# Fitting a minibinder to a TfoX N-terminal domain

Let's begin with the surface our binder covers. The target is a bacterial TfoX N-terminal domain-containing protein, and the site spans a patch of strands and their neighboring loops, where aromatic and aliphatic side chains lie among charged ones. The binder is a small protein of 66 residues with three helices.

Here is the target: MSSDPGFLEYVLDQLAMGPELEHKRLFGEYGLWLDGRIVALVCDDQLLVKPTDAGRELLGGAPPEVPPYPEARGWLLVEDLDDGEALRRLLRGTAAALPVAKGRKTRR

And here is the starting binder: NSNLSPRARRRVLRRMLRLAERLLRRYPDVAEVSPEEAVRQLLAFAGGDAEAAEAMLRRIVRKYDQ

Predicted structure:
């Protein structure tokens, strides 16, 4: 169920986004936040990206979808973790596709 | 999203908050967020469906109680 800290470290190293990407423990898993929005989870030694049409496109149209918890919607499984540039595009594209936080201006 | 009435939704969220408070008091290192923030994140994972978010939290609690 939970992810090994070494796997998280590998994912963060591949992303190489520094302080732009925040990571926090969340009930034995790790959440990844970009611009204050959760964009991915590291669960069960897998990187799961919040489902958006942009993310599906960046992953070739039909990536596997895995729910991070049984009652959750499916999230996009990233199978290739060795291309950091592709990972960064995926997370940034996902954040850009999410709704603007409530109470903020519509710019963004 | 379940479309619960506002009252039913508040009841679910209050139950979740109590569960999260107990879990984080007993296991303070399992999340780097407050119980209130934990509930908000679980709602986000569930796409805003409070009942699905509660089911997730109960499953989490069960794993730590084993």
């Amino acid at each position: 169920m939970s992810s090994d800290p070494g796997f998280l470290e590998y994912v963060l190293d591949q992303l190489a986004m520094g302080p732009e990407l925040e990571h926090k423990r969340l009930f034995g898993e790790y959440g990844l936040w970009l611009d204050g929005r959760i964009v991915a989870l590291v669960c069960d030694d897998q990187l799961l990206v919040k489902p958006t049409d942009a993310g599906r496109e960046l992953l070739g149209g039909a990536p596997p979808e895995v729910p991070p918890y049984p009652e959750a919607r499916g999230w996009l499984l990233v199978e290739d973790l060795d291309d950091g540039e592709a990972l960064r595009r995926l997370l940034r594209g996902t954040a850009a596709a999410l709704p603007v936080a409530k109470g903020r201006k519509t710019r963004r | 999203n379940s479309n619960l009435s506002p009252r039913a939704r508040r009841r679910v969220l209050r139950r979740m908050l109590r569960l999260a408070e107990r879990l984080l008091r007993r296991y303070p290192d399992v999340a780097e967020v407050s119980p209130e923030e934990a509930v908000r994140q679980l709602l986000a994972f569930a796409g805003g469906d409070a009942e699905a978010a509660e089911a997730m939290l109960r499953r989490i609690v069960r794993k730590y109680d084993q």

Every structure and binding effect we discuss is computed, and none has been tested by experiment. Each candidate is made from the running best and compared with it, beginning with the starting binder.

## Candidate 1

We begin with arginine in place of Leu57, a residue in the binder's third helix that only grazes the target's Phe27. With arginine there, the binder is predicted to bind far worse.

No reliable bound arrangement emerges, so we have no new contacts to inspect. A leucine making so little contact may serve the binder's own core, where a charge would be costly to bury. We keep leucine.

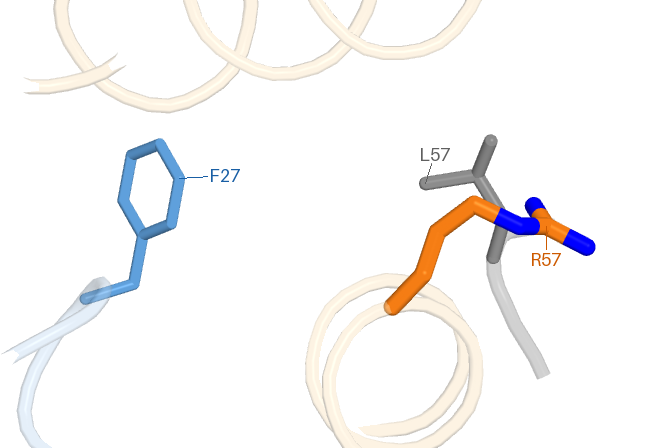
Arginine in place of Leu57 beside target Phe27, with the old side chain gray, the new one orange and the target's residues blue. Throughout, dashed lines are the polar contacts of just the one model drawn; the text goes by what most predictions agree on, which may be fewer bonds.

## Candidate 2

Next comes tryptophan in place of Ala31, which sits in the loop after the binder's first helix and rests against target Leu26 and Phe27. Binding-wise, this variant is predicted to be severely impaired.

The complex cannot be modeled with confidence. Tryptophan can suit hydrophobic neighbors, but it probably lacks room where a methyl group fits. Alanine stays.

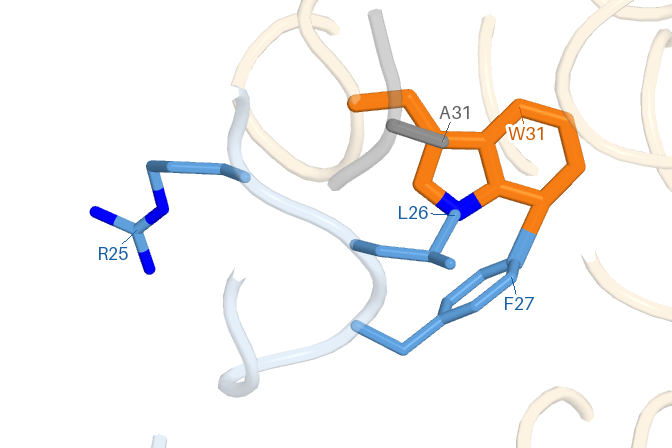
Tryptophan in place of Ala31, with target Arg25, Leu26 and Phe27.

## Candidate 3

Now take tryptophan in place of Glu32 and valine in place of Arg59. The binder's loop glutamate lies against target Lys24 and Arg25, hydrogen bonding to the latter's backbone. Its third-helix arginine touches target Pro70 and forms a salt bridge with Glu71.

Where these edits are made, predicted affinity falls steeply, and the binder finds no convincing placement. Losing polar partners in two places could explain this, though we cannot divide the blame. Neither edit is kept.

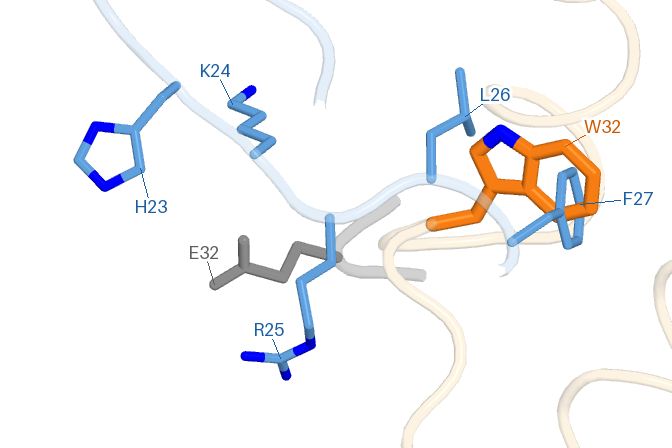
Tryptophan in place of Glu32, laid onto the earlier design's pose, with target residues His23 through Phe27.

## Candidate 4

Consider alanine in place of Val30. This binder loop residue leans on target Phe27 and makes backbone hydrogen bonds with Phe27 and Gly28. With alanine there, the binder is expected to bind far better.

Alanine retains the packing and backbone bond with target Phe27, while the Gly28 bond disappears. Those contacts alone don't explain the gain, but a smaller, unbranched side chain may let the loop settle with less strain. This becomes the running best.

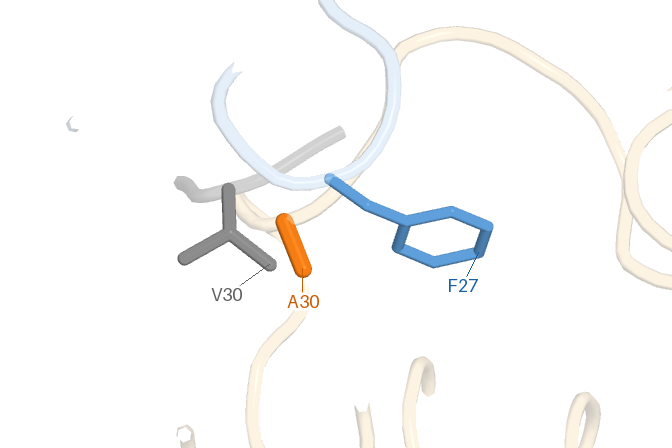
Alanine in place of Val30, next to target Phe27.

## Candidate 5

Here we have glutamate in place of Gly47 and alanine in place of Ile60. The glycine, in the loop after the binder's second helix, brushes target Arg73. The isoleucine, in the third helix, contacts target Phe27 and Tyr69. In binding terms, the variant is modeled as much weaker.

The glutamate just reaches target Lys50, and the alanine keeps Phe27 but loses Tyr69. Binder Leu57 now meets target Phe27, but packing on target Trp33 and Ile38 is lost, as is a backbone bond to Arg73. A hydrophobic gap or a less flexible turn could be responsible. We drop both edits.

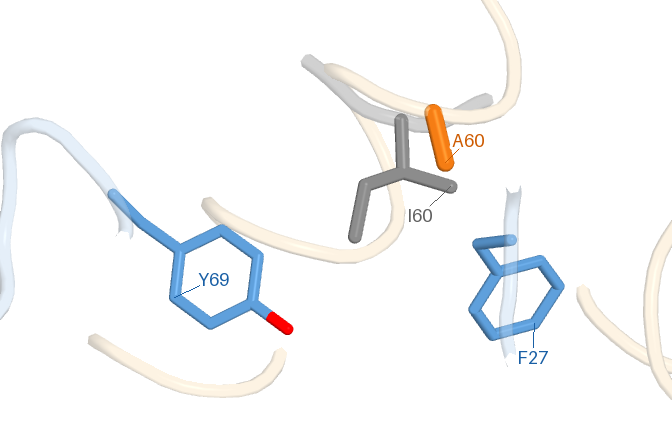
Alanine in place of Ile60, with target Phe27 and Tyr69.

## Candidate 6

What about proline in place of Asp29, a binder loop residue whose backbone hydrogen bonds to target Arg25? Where this edit is made, computed affinity drops sharply.

That hydrogen bond survives, so the contacts offer no explanation. Perhaps proline's ring restricts the backbone in a way this loop tolerates poorly. Aspartate remains.

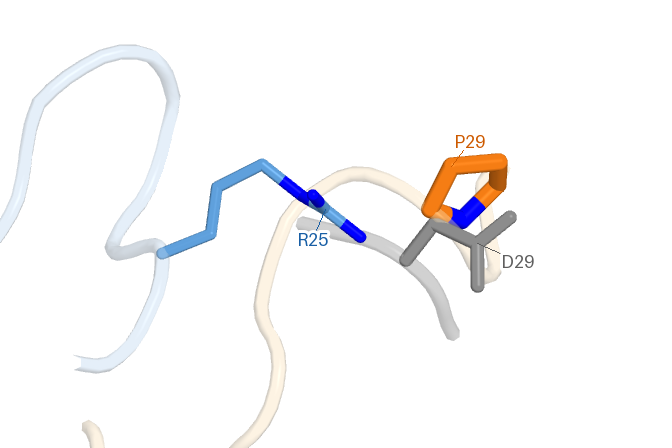
Proline in place of Asp29, beside target Arg25.

## Candidate 7

Near the end of the binder's third helix, we try lysine in place of Tyr64, which lightly touches target Phe27 and Gly28. With lysine there, the binder is predicted to bind much less well.

Lysine makes no lasting contact with the target. The aromatic ring may help enclose target Phe27 or brace the binder, jobs that a flexible, charged chain would do badly. We keep tyrosine.

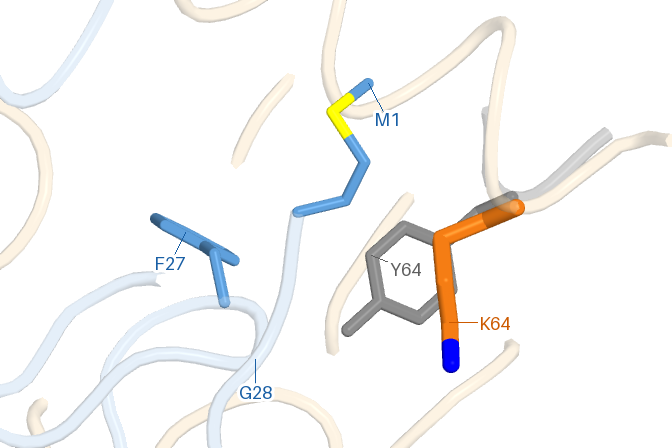
Lysine in place of Tyr64, with target Met1, Phe27 and Gly28.

## Candidate 8

This candidate has tyrosine in place of both Asp29 and Gly47. In the binder's loops, the aspartate bonds through its backbone to target Arg25, and the glycine skims target Arg73. Binding-wise, the prediction is a heavy impairment.

The binder adopts a different pose, and neither tyrosine holds on to the target. Added bulk may disturb either loop, but we cannot tell which. Both edits are set aside.

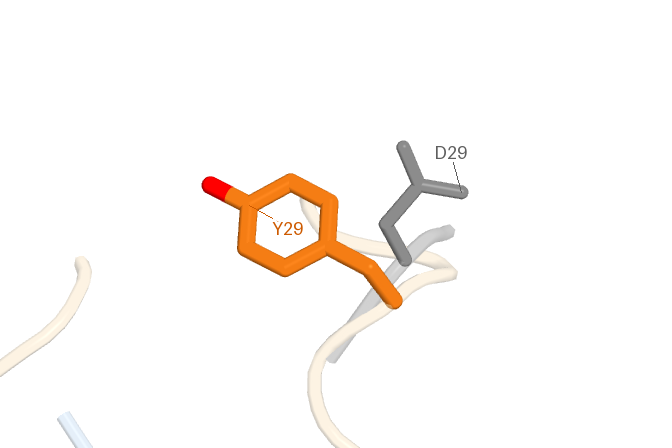
Tyrosine in place of Asp29, with the old binder laid onto the new pose and no target residue near enough to draw.

## Candidate 9

Now we pair aspartate in place of Glu32 with isoleucine in place of Ala44. The loop glutamate lies along target Lys24 and Arg25, while the second-helix alanine scarcely reaches target Lys50. Where these edits are made, predicted affinity climbs.

Aspartate preserves the packing and hydrogen bonds and adds a salt bridge to target Arg25, as does binder Asp29. Isoleucine brushes target Ile38, Lys50 and Trp75. Further along, binder Lys63 bonds to the backbone of target Met1, and binder Tyr64 settles against target Phe27. Either charge pairing or extra hydrophobic surface could be helping, and both edits enter the running best.

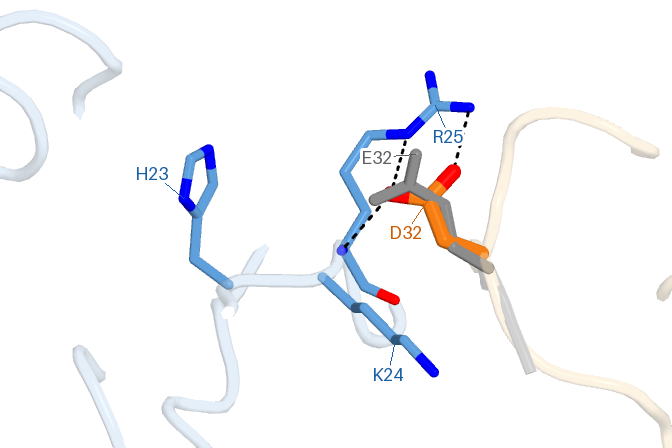
Aspartate in place of Glu32, with target His23, Lys24 and Arg25.

## Candidate 10

Next is methionine in place of Phe45. From the binder's second helix, this ring contacts target Leu26, Ile38, Leu41, Tyr69 and Trp75, while its backbone bonds with that of Arg73. With methionine there, the binder is expected to bind better.

Methionine keeps the backbone bond and the packing on target Leu41 and Tyr69. Notice that it touches less of the target. A flexible hydrophobic chain may simply fit this hollow more comfortably than a rigid ring. We carry it forward.

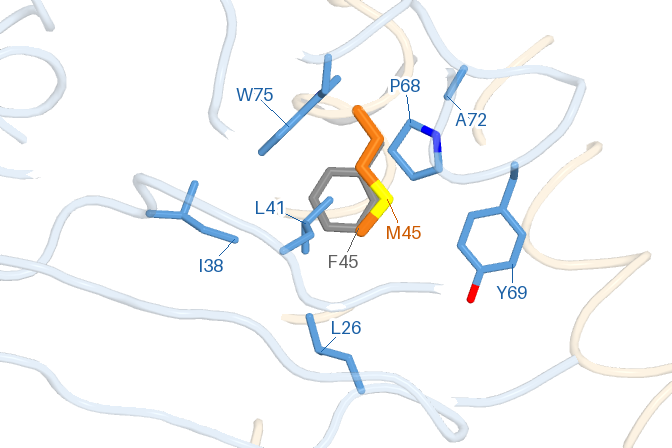
Methionine in place of Phe45, among target Leu26, Ile38, Leu41, Tyr69 and Trp75.

## Candidate 11

We return to the binder's loop with glutamate in place of Asp32, which touches target Lys24 and holds Arg25 through hydrogen bonds and a salt bridge. Binding-wise, this variant is predicted to be essentially unchanged.

Glutamate makes the same contacts, although binder Asp29 loses its salt bridge. Either acid seems to serve, which hints that isoleucine mattered more in candidate 9. The running best keeps aspartate.

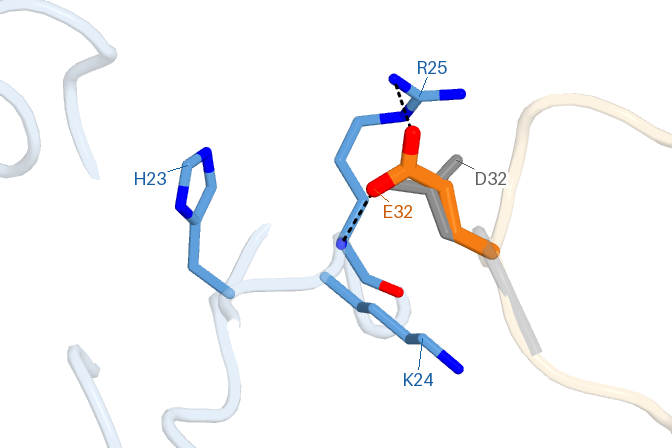
Glutamate in place of Asp32, with target His23, Lys24 and Arg25.

## Candidate 12

At the same position, take tyrosine in place of Asp32, the acid lying against target Lys24 and Arg25. Where this edit is made, modeled affinity declines.

Tyrosine keeps the backbone pairing and packing with target Arg25, but gives up the side-chain hydrogen bond, the salt bridge and the Lys24 contact. Binder Asp29 also loses its bridge, while binder Ala31 gains contact with target Leu26. This positively charged stretch apparently prefers an acid, and aspartate stays.

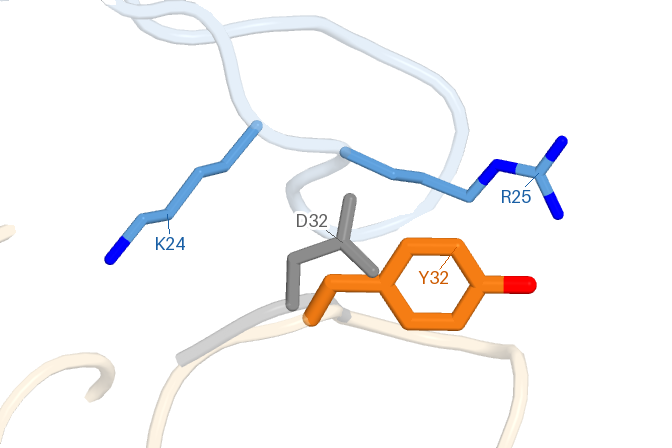
Tyrosine in place of Asp32, beside target Lys24 and Arg25.

## Candidate 13

In the binder's second helix, we try glutamate in place of Gln41, which rests on target Trp33 and Ile38. With glutamate there, the binder is predicted to bind about as well as before.

The packing persists, and a hydrogen bond to target Trp33 appears. The cost of partly burying a charge may cancel that bond's benefit. The running best is unchanged.

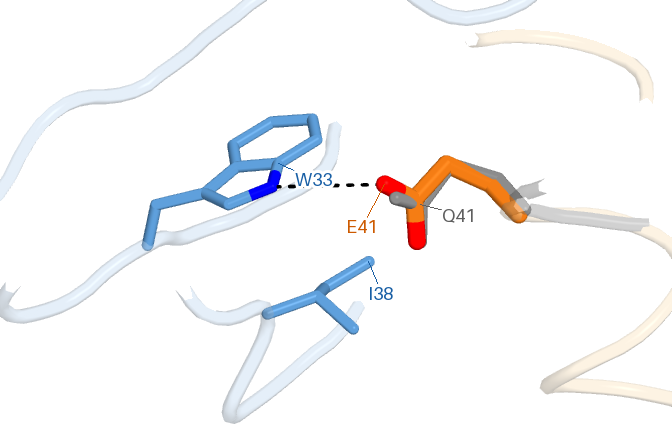
Glutamate in place of Gln41, with target Trp33 and Ile38.

## Candidate 14

The same helix now receives valine in place of Gln41 and glycine in place of Ala46. The glutamine contacts target Trp33 and Ile38, and the alanine grazes target Ala72 and Arg73. In binding terms, the variant is computed to be improved.

Valine sits against target Ile38, and glycine's contacts remain faint. Target Trp33 gains packing from binder Val33 and a hydrogen bond from binder Glu37, while binder Ile44 meets target Trp75. Smaller side chains may let the helix seat more closely, though neither edit can claim the credit alone. Both join the running best.

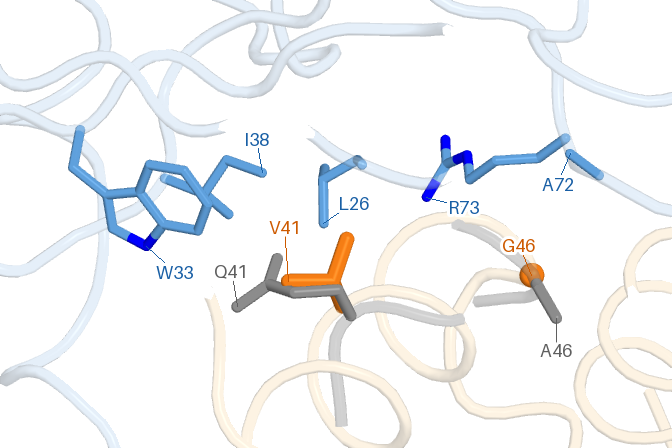
Valine in place of Gln41 and glycine in place of Ala46, with target Leu26, Trp33, Ile38, Ala72 and Arg73.

## Candidate 15

Consider serine in place of Ala30 together with alanine in place of Met56. The loop alanine contacts target Phe27, and the third-helix methionine spans target Tyr69, Glu71 and Ala72. Where these edits are made, predicted affinity is roughly preserved.

Serine keeps the packing and backbone bond with target Phe27, while the new alanine retains only Tyr69. Binder Leu42 gains packing and a hydrogen bond with that tyrosine as binder Ile60 leaves it, and the backbone of binder Met45 bonds to target Trp75. These gains and losses may balance. Neither edit is carried forward.

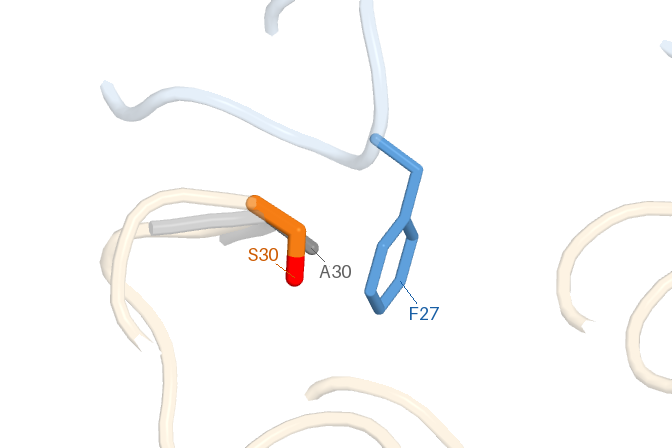
Serine in place of Ala30, next to target Phe27.

## Candidate 16

Here the binder's loops take histidine in place of Asp29 and aspartate in place of Gly47. The original aspartate holds target Arg25 by a backbone hydrogen bond and a salt bridge, and the glycine just reaches target Arg73. With both edits in place, the binder is expected to bind about the same.

Histidine keeps the hydrogen bond but loses the bridge, while the new aspartate lies against target Arg73 and pairs with its charge. Binder Ala52 also loses touch with target Glu71. One salt bridge plausibly compensates for the other, and the running best stands.

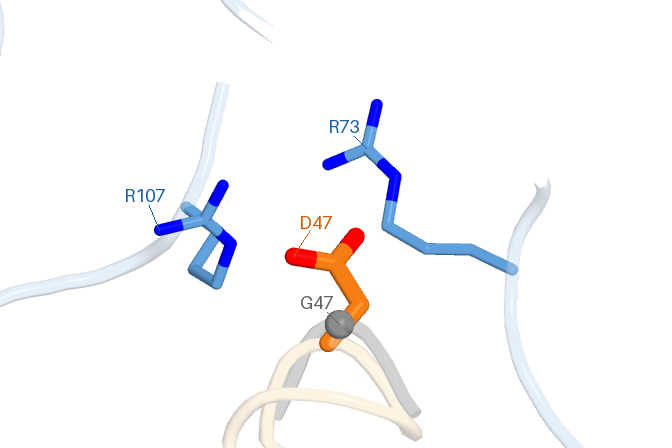
Aspartate in place of Gly47, with target Arg73 and Arg107.

## What this target wants

The overall best is candidate 14, which has a confidently modeled interface and is predicted to bind far better than the start. Its edited residues are Ala30, Asp32, Val41, Ile44, Met45 and Gly46.

Here is its sequence: NSNLSPRARRRVLRRMLRLAERLLRRYPDAADVSPEEAVRVLLIMGGGDAEAAEAMLRRIVRKYDQ

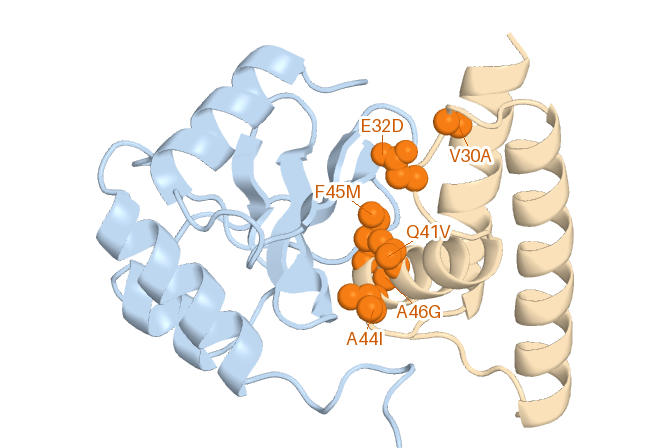
The whole final complex, with the target pale blue, the binder pale orange and side chains that differ from the start as orange spheres.

First, the predictions favor a binder loop whose backbone pairs with target Arg25 and Phe27. That loop does best with small side chains at positions 30 and 31, and with either acid at 32 facing target Lys24 and Arg25.

Second, they favor a hydrophobic surround for target Phe27, supplied by binder Leu23, Leu24, Ala38, Ile60 and Tyr64. In the second helix, they prefer flexible methionine at 45 against target Leu41 and Tyr69. Valine at 41, isoleucine at 44 and glycine at 46 accompany it, although each arrives with another edit. The third helix also covers target Tyr69 through Glu71, with binder Arg59 supplying a salt bridge.

Finally, the predictions argue against bulk at binder position 31, proline at 29, an aromatic ring at 32, and positive charge in place of Leu57 or Tyr64. Shrinking Ile60 is suspect too, though it is never tried alone. On this surface, they favor side chains that fit comfortably, even when a larger one would touch more of the target.